Side-chain replacements in a nanobody directed at a MarR family regulator

Target, a MarR family transcriptional regulator from unclassified Candidatus Bathyarchaeota (possibly a single domain): MHVIMTYGKDSFDRKLPEDFSLLCMLSNLGVTSRETALSSEEIAERIHLQTDSIARLITKLIDKGLVASIEVENIEKFYVTLDGVRRVLTLYS

Starting nanobody: QVQLQESGGGLVQAGGSLRLSCAASGSSIRFKLVGWYRQAPGKQREFVAISLLELTRYAGSVKGRFTISRDNAKNTVYLQMNSLEPEDTAVYYCNVLRGLTQYWGQGTQVTVSA

A model of the two together, with the target as the first chain:
Amino acid sequence: MHVIMTYGKDSFDRKLPEDFSLLCMLSNLGVTSRETALSSEEIAERIHLQTDSIARLITKLIDKGLVASIEVENIEKFYVTLDGVRRVLTLYS
Amino acid sequence: QVQLQESGGGLVQAGGSLRLSCAASGSSIRFKLVGWYRQAPGKQREFVAISLLELTRYAGSVKGRFTISRDNAKNTVYLQMNSLEPEDTAVYYCNVLRGLTQYWGQGTQVTVSA
């Protein structure tokens, strides 16, 4: 019955680089459009990481085109781009 | 945590169709990466189909024959399998990614006879 806890061909824990880990978590939260974008502080709250760590990792993801930023009422907010969503799919296929 | 229950497997003749279902509980599947994987005897588990938002990806061997879908209101993932071939014989597993953790169902056997 529960022999089913099988993983992929490499059944190791998902040891992703920190920025790709954040990417997956943002996608999982539905932070994938301008309308659902969150500030660094909102992300830190949801993910329970320090804001400094969030800012550093978001910068890496923006540099890769996987996260975008917008300004809403003088607050910078972030969301996962379509390329970011595609990257998450690739990580798990 | 997340619990997944597959159903819909069985024995079918080549050329037939089956529809697999995966009911999720303990977490909404909305916004989550969901998928189907399969494992044939003596082989490694392989990717079949995955879905995130409006995007899907399929293994080359099933593209055009299999369709992944979901019903967020019922918290359920589906795999429609058409034009089945004996090579599709395997245990099929449902998968949901929540955070960084992949959750798996118990699997459902699909057997395609010539």

Residues are numbered sequentially along each chain, not by an antibody scheme. All structures and binding effects described here were inferred by computation, and none was observed experimentally.

The site comprised a largely nonpolar target surface, running from Leu82 through Val85, Val88 and Leu89 to Tyr92 and Ser93, and a more polar stretch around Asn28. The binder covered the first with Leu33 of CDR1 and much of CDR2, and met the second with CDR1 and CDR3. Each variant was made from, and compared with, the best design so far, termed the incumbent.

1. Lys32Asp (CDR1) and Leu55Ile (CDR2) replaced residues that had touched target Asn28 and target Leu82, Val85 and Leu89, respectively. Here the pair lowered predicted binding sharply. No reliable pose emerged, and the charge reversal could not be separated from the altered branching.

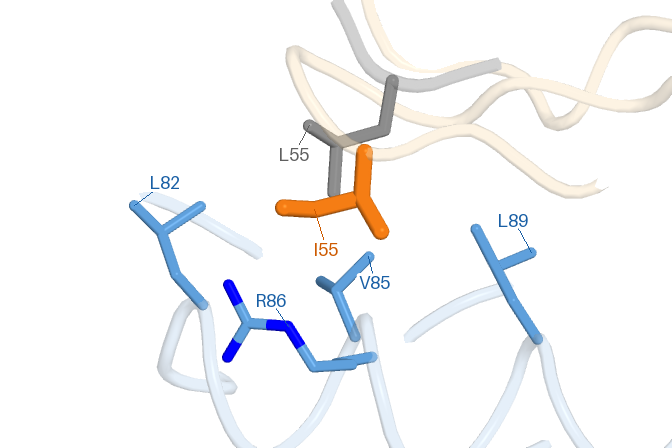
Leu55Ile beside target Leu82, Val85, Arg86 and Leu89, with the old side chain gray, the new one orange and target residues blue. Each close-up shows one of several predicted models, with close polar atoms joined by dashes; the text counts only contacts that most of the models share.

2. Phe31Gly and Leu33Ile (CDR1) were combined with Leu52Asn (CDR2). Phe31 had rested on target Gly30, and the leucines together had covered target Val85, Val88, Leu89 and Tyr92. Predicted binding was far worse than the incumbent's. The model could not place the binder with confidence, possibly because so much nonpolar surface was removed at once.

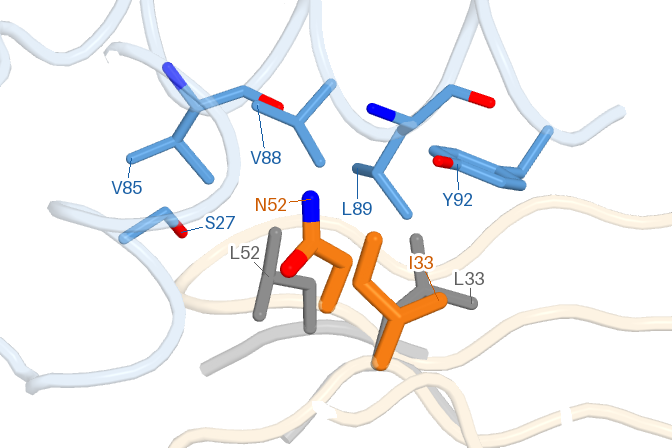
Leu33Ile and Leu52Asn, overlaid on the earlier pose, with target Val85, Val88, Leu89 and Tyr92.

3. Lys32Tyr and Arg98Thr (CDR3) removed two positive side chains, the first lying against target Asn28 and the second only grazing it. Swapping them in left a much weaker predicted binder. Without a dependable pose, the cause remained unclear.

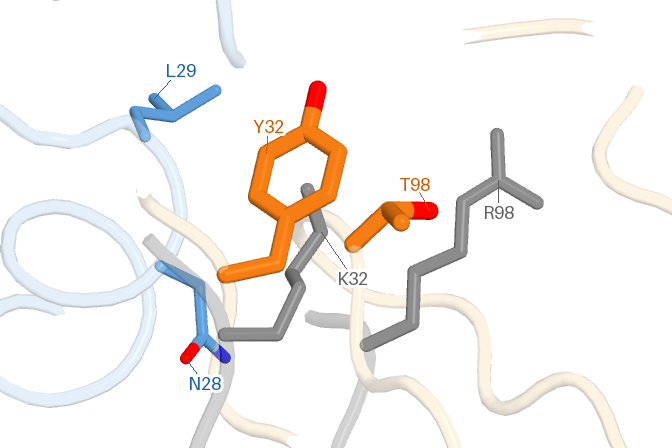
Lys32Tyr and Arg98Thr near target Asn28 and Leu29.

4. Ser51Met and Leu55Met (CDR2) accompanied Leu97Phe (CDR3). Ser51 had brushed target Leu89, Leu55 had covered the Leu82 patch, and Leu97 had touched target Tyr92 and hydrogen-bonded through its backbone to Asn28. If these replacements were made, binding would probably be compromised. Met55 added target Arg86 and Phe97 reached target Phe12, but the bond from position 97 disappeared and binder Leu33 left target Val88 and Leu89. The larger side chains may have disturbed the central packing.

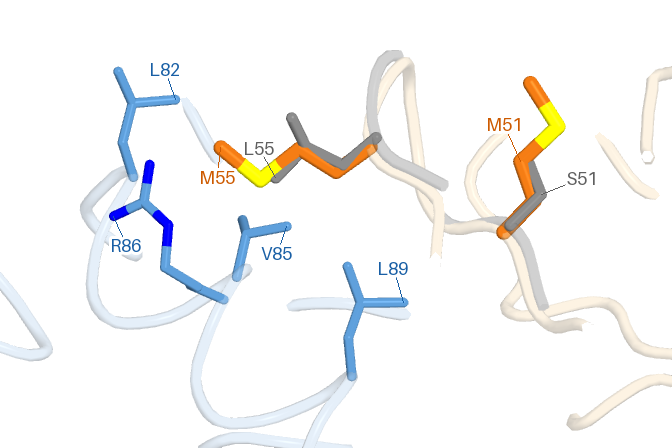
Leu55Met and Ser51Met with target Leu82, Val85, Arg86 and Leu89.

5. Leu52Lys altered a residue seated on target Val85, Val88 and Leu89. The predicted consequence was weakened binding. Lys52 kept those partners, reached target Ser27 and hydrogen-bonded to Asn28, while binder Leu33 lost target Val88. The cost of holding a charge beside nonpolar residues plausibly outweighed the new bond.

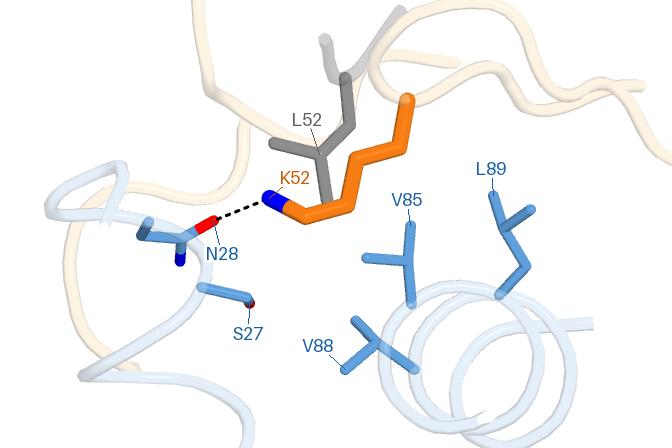
Leu52Lys among target Ser27, Asn28, Val85, Val88 and Leu89.

6. Arg57Lys (CDR2) replaced an arginine that had touched target Leu89 and hydrogen-bonded to Thr90 and Ser93. The variant was predicted to be better able to bind, and became the incumbent. Lys57 retained the positive charge but engaged only target Ser93, so the contacts did not explain the gain.

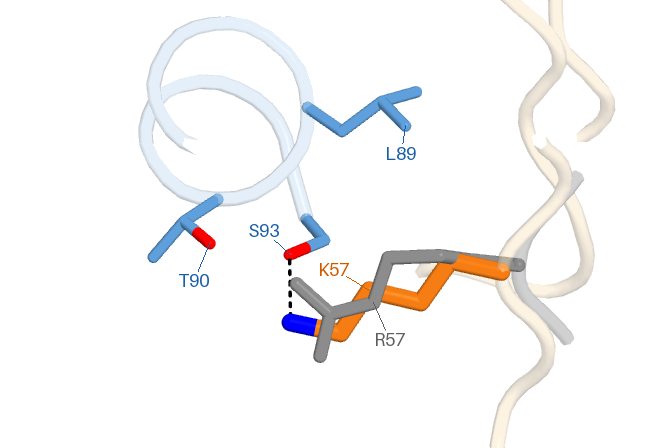
Arg57Lys beside target Leu89, Thr90 and Ser93.

7. Leu53Asn (CDR2) changed a residue lying against target Thr32 and Val85. Here the replacement greatly lowered predicted binding, leaving no credible pose. Asparagine is near leucine in size but polar, which suggested that this position needed a hydrophobic side chain.

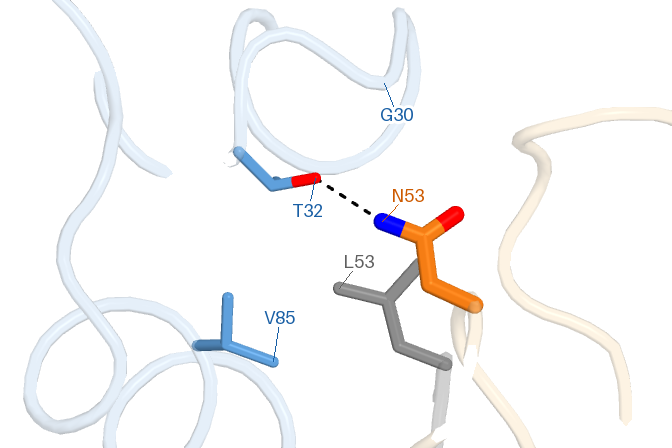
Leu53Asn near target Gly30, Thr32 and Val85.

8. Leu33Ser and Leu52Arg replaced the two leucines that shared target Val88 and Leu89. Modelled binding was far below that of the incumbent, and the binder's placement was uncertain. A small hydroxyl and a bulky charge were probably poor cover for this nonpolar surface, although neither was tested alone.

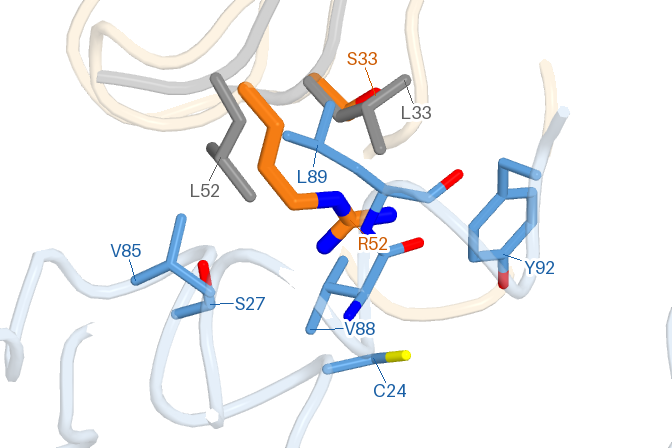
Leu52Arg and Leu33Ser, overlaid on the earlier pose, with target Ser27, Val85, Val88, Leu89 and Tyr92.

9. Leu52Gln was paired with Thr56Ser (CDR2). Leu52 had contacted target Val85, Val88 and Leu89, whereas Thr56 had no persistent partner. The exchange yielded a stronger predicted binder, and both replacements were carried forward. Gln52 stayed on target Val85 and hydrogen-bonded to Ser27, while Ser56 grazed target Leu89. Backbone bonding to target Asn28 passed from binder Leu97 and Gly99 to Leu33. A neutral amide may have suited this boundary between polar and nonpolar surfaces better than the charged lysine had, though Ser56 could also have contributed.

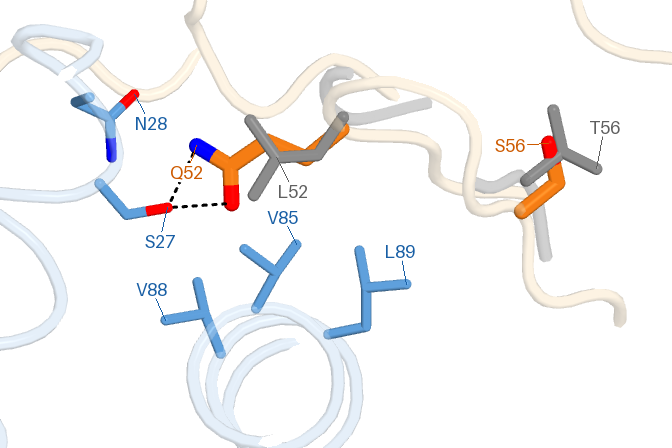
Leu52Gln and Thr56Ser with target Ser27, Asn28, Val85 and Leu89.

10. Phe31His, Lys32His and Gly99Asp (CDR3) were introduced together. Phe31 had touched target Leu29 and Gly30, Lys32 had met Asn28, and Gly99 had only skimmed Met25 and Asn28. With these replacements binding would probably be improved, and the variant became the incumbent. The pose shifted: His31 lay on target Gly30 and Thr36, and His32 touched Leu29 and hydrogen-bonded to the Asn28 backbone. The backbones of binder Asp99 and Leu100 bonded to target Asn28, and Gln52 gained a bond to the target Ser27 backbone. This network apparently outweighed the loss of bonds from binder Leu33 and Tyr37, but no single replacement could be credited.

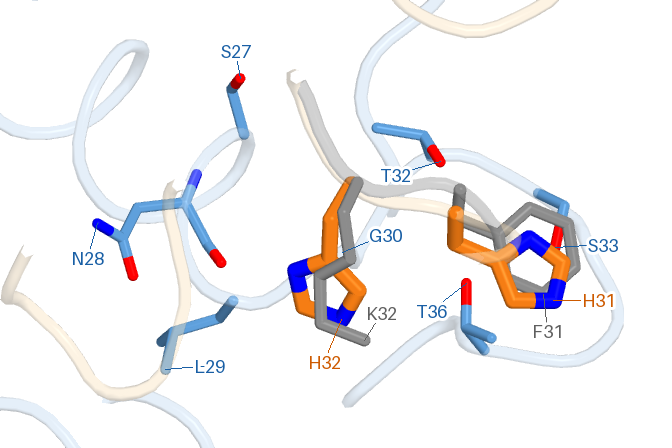
Phe31His and Lys32His, with the old binder overlaid on the new pose, near target Asn28, Leu29, Gly30 and Thr36.

11. His32Tyr replaced the histidine that had touched target Leu29 and bonded to the Asn28 backbone. The computed consequence was weakened binding. Tyr32 lay against target Asn28 and Gly30 without that bond, and binder His31 lost target Gly30 and Thr36. The larger ring probably could not reproduce the imidazole's bonding geometry and displaced its neighbor.

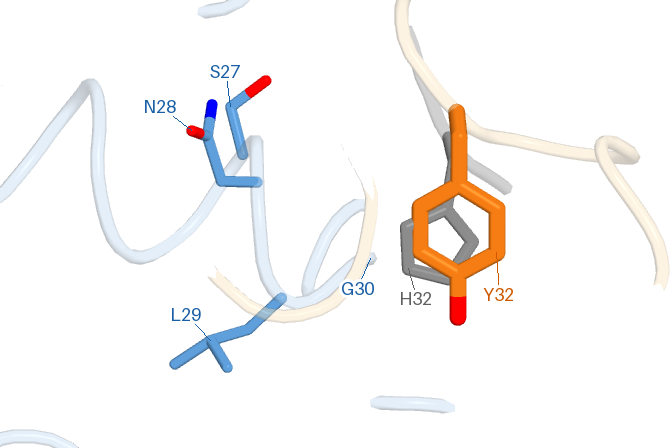
His32Tyr beside target Asn28, Leu29 and Gly30.

12. Leu55Arg was combined with Leu97Glu and Leu100Phe (CDR3). Leu55 had touched target Leu82, Val85 and Arg86; Leu97, target Tyr92; and Leu100, target Met25, Leu29 and Ile47, besides its backbone bond to Asn28. The variant was predicted to be far less able to bind, and no trustworthy pose was found. Two charges at packing positions, one near target Arg86 and of like sign, were a plausible cause, as was the added bulk at 100.

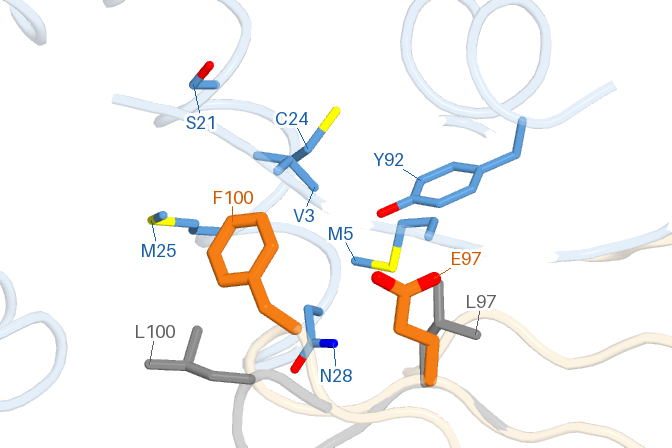
Leu100Phe and Leu97Glu, overlaid on the earlier pose, with target Met25, Asn28 and Tyr92.

13. Leu53Asp and Leu100Asn removed leucines that had rested on target Thr32 and Leu82 and on target Met25, Leu29 and Ile47, respectively. Here predicted binding fell steeply, with no convincing pose. The result agreed with the inferred need for hydrophobicity at 53 and left the role of Asn100 unresolved.

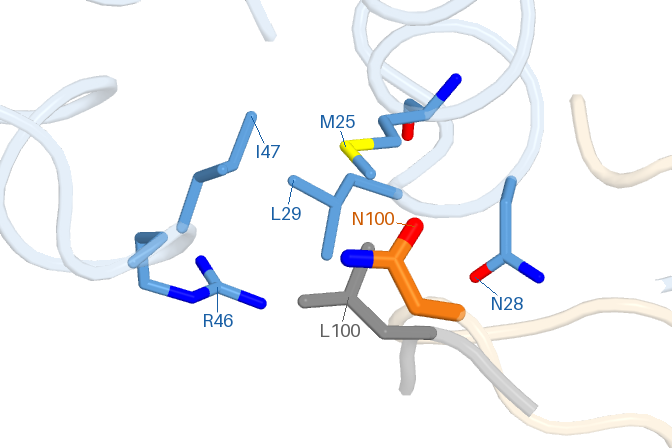
Leu100Asn, overlaid on the earlier pose, near target Met25, Asn28, Leu29 and Ile47.

14. Asp99Asn neutralized a residue whose backbone had bonded to target Asn28. Predicted binding was much worse than the incumbent's. Asn99 bonded backbone to backbone with Asn28 instead, while binder Leu100 lost its Asn28 bond and its contact with target Ile47, and binder Leu53 left target Thr32. The carboxylate may have helped to position CDR3, although it had no evident target partner.

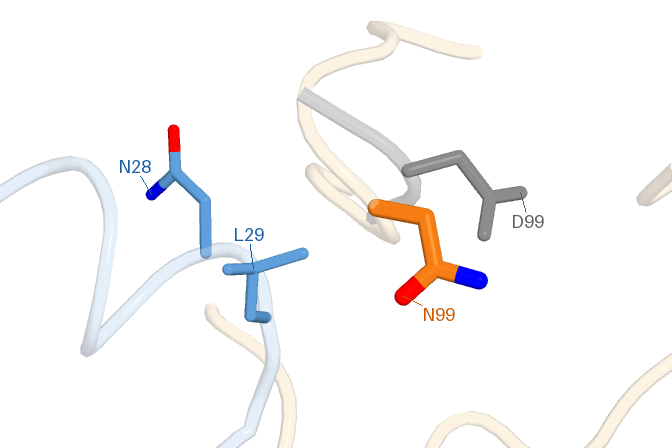
Asp99Asn beside target Asn28 and Leu29.

15. Leu33Ile and Ile50Trp (CDR2) accompanied the reversion Gln52Leu. Leu33 and Ile50 had both contacted target Leu89 and Tyr92, and Gln52 had touched target Val85 and bonded to Ser27. These exchanges left a far weaker predicted binder with no well-defined pose. Crowding by tryptophan, altered branching at 33 and removal of the bonding amide were all possible causes.

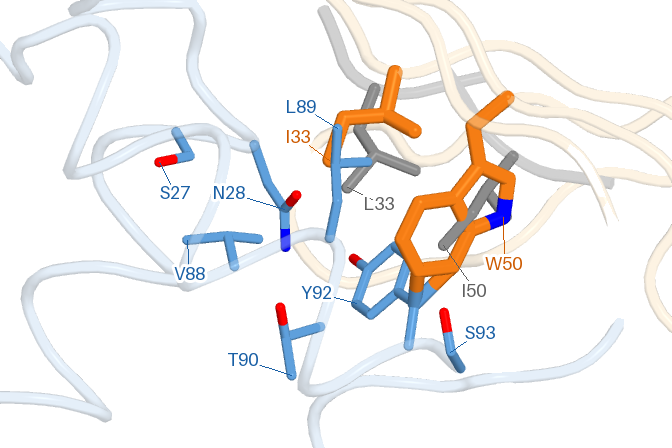
Leu33Ile and Ile50Trp with target Val88, Leu89, Tyr92 and Ser93.

16. His31Gly, Ile50Leu and Ser56Pro altered residues that had touched target Gly30 and Thr36, touched target Leu89 and Tyr92, and brushed target Leu89, respectively. If they were made, binding would probably be severely compromised. The pose was unresolved; glycine removed a contacting ring and proline may have distorted CDR2, but their effects were inseparable from that of Leu50.

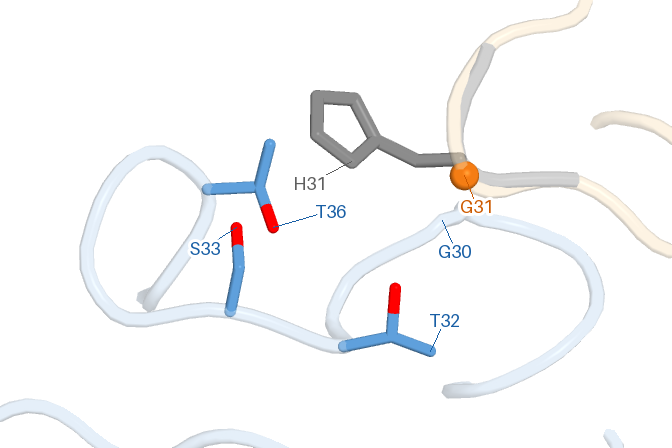
His31Gly, overlaid on the earlier pose, near target Gly30, Thr32, Ser33 and Thr36.

17. Ser56Gly removed a side chain that had made only marginal contact with target Leu89. The predicted consequence was greatly weakened binding, without a reliable pose. So slight a contact could not account for this, but glycine's flexibility may have loosened CDR2.

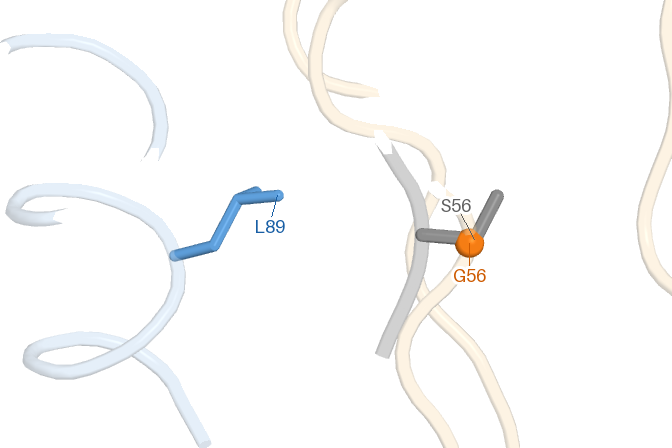
Ser56Gly, overlaid on the earlier pose, beside target Leu89.

18. Glu54Tyr (CDR2) replaced a glutamate lying against target Leu82. The variant was predicted to be much less able to bind. Tyr54 found no lasting partner, and binder Leu100 again lost target Ile47 and its bond to Asn28. New contacts from binder Arg45 to target Gly8 and binder Gln102 to target Thr6 evidently did not compensate. The spread of these changes suggested that the binder had been reseated.

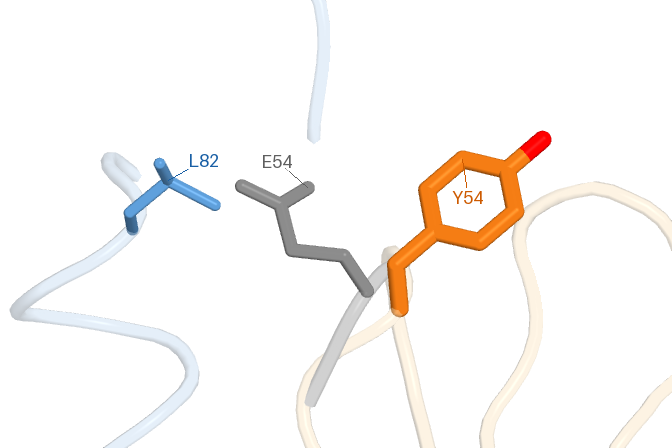
Glu54Tyr beside target Leu82.

The best design was variant 10, which carried Phe31His, Lys32His, Leu52Gln, Thr56Ser, Arg57Lys and Gly99Asp. It had a confidently modelled interface and was predicted to bind far better than the starting nanobody.

Final sequence: QVQLQESGGGLVQAGGSLRLSCAASGSSIRHHLVGWYRQAPGKQREFVAISQLELSKYAGSVKGRFTISRDNAKNTVYLQMNSLEPEDTAVYYCNVLRDLTQYWGQGTQVTVSA

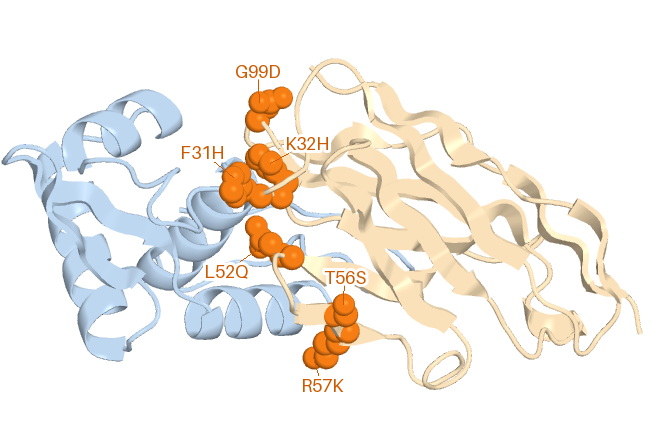
The final complex, with the target pale blue, the binder pale orange and side chains differing from the start shown as orange spheres.

Overall, the predictions favored aliphatic cover for the target's nonpolar surfaces: binder Leu33 and Ile50 on target Leu89 and Tyr92, Leu97 on Tyr92, Leu53 and Leu55 around Leu82, and Leu100 against Met25, Leu29 and Ile47. Among these, only Leu53 was replaced alone, so the evidence for it was the most direct.

At the polar stretch, they favored hydrogen bonds to target Ser27 from a neutral Gln52, and to target Asn28 from His32 and the backbone of binder residues 99 to 101, with His31 alongside on target Gly30 and Thr36. Lysine was preferred to arginine at binder position 57, facing target Ser93.

The predictions argued against a polar residue at binder position 53, lysine at 52, tyrosine at 32 or 54, glycine at 56 and neutralizing Asp99 to asparagine. Additional contacts alone did not ensure better predicted binding, and residues with little side-chain contact, such as Ser56 and Asp99, were still worth preserving.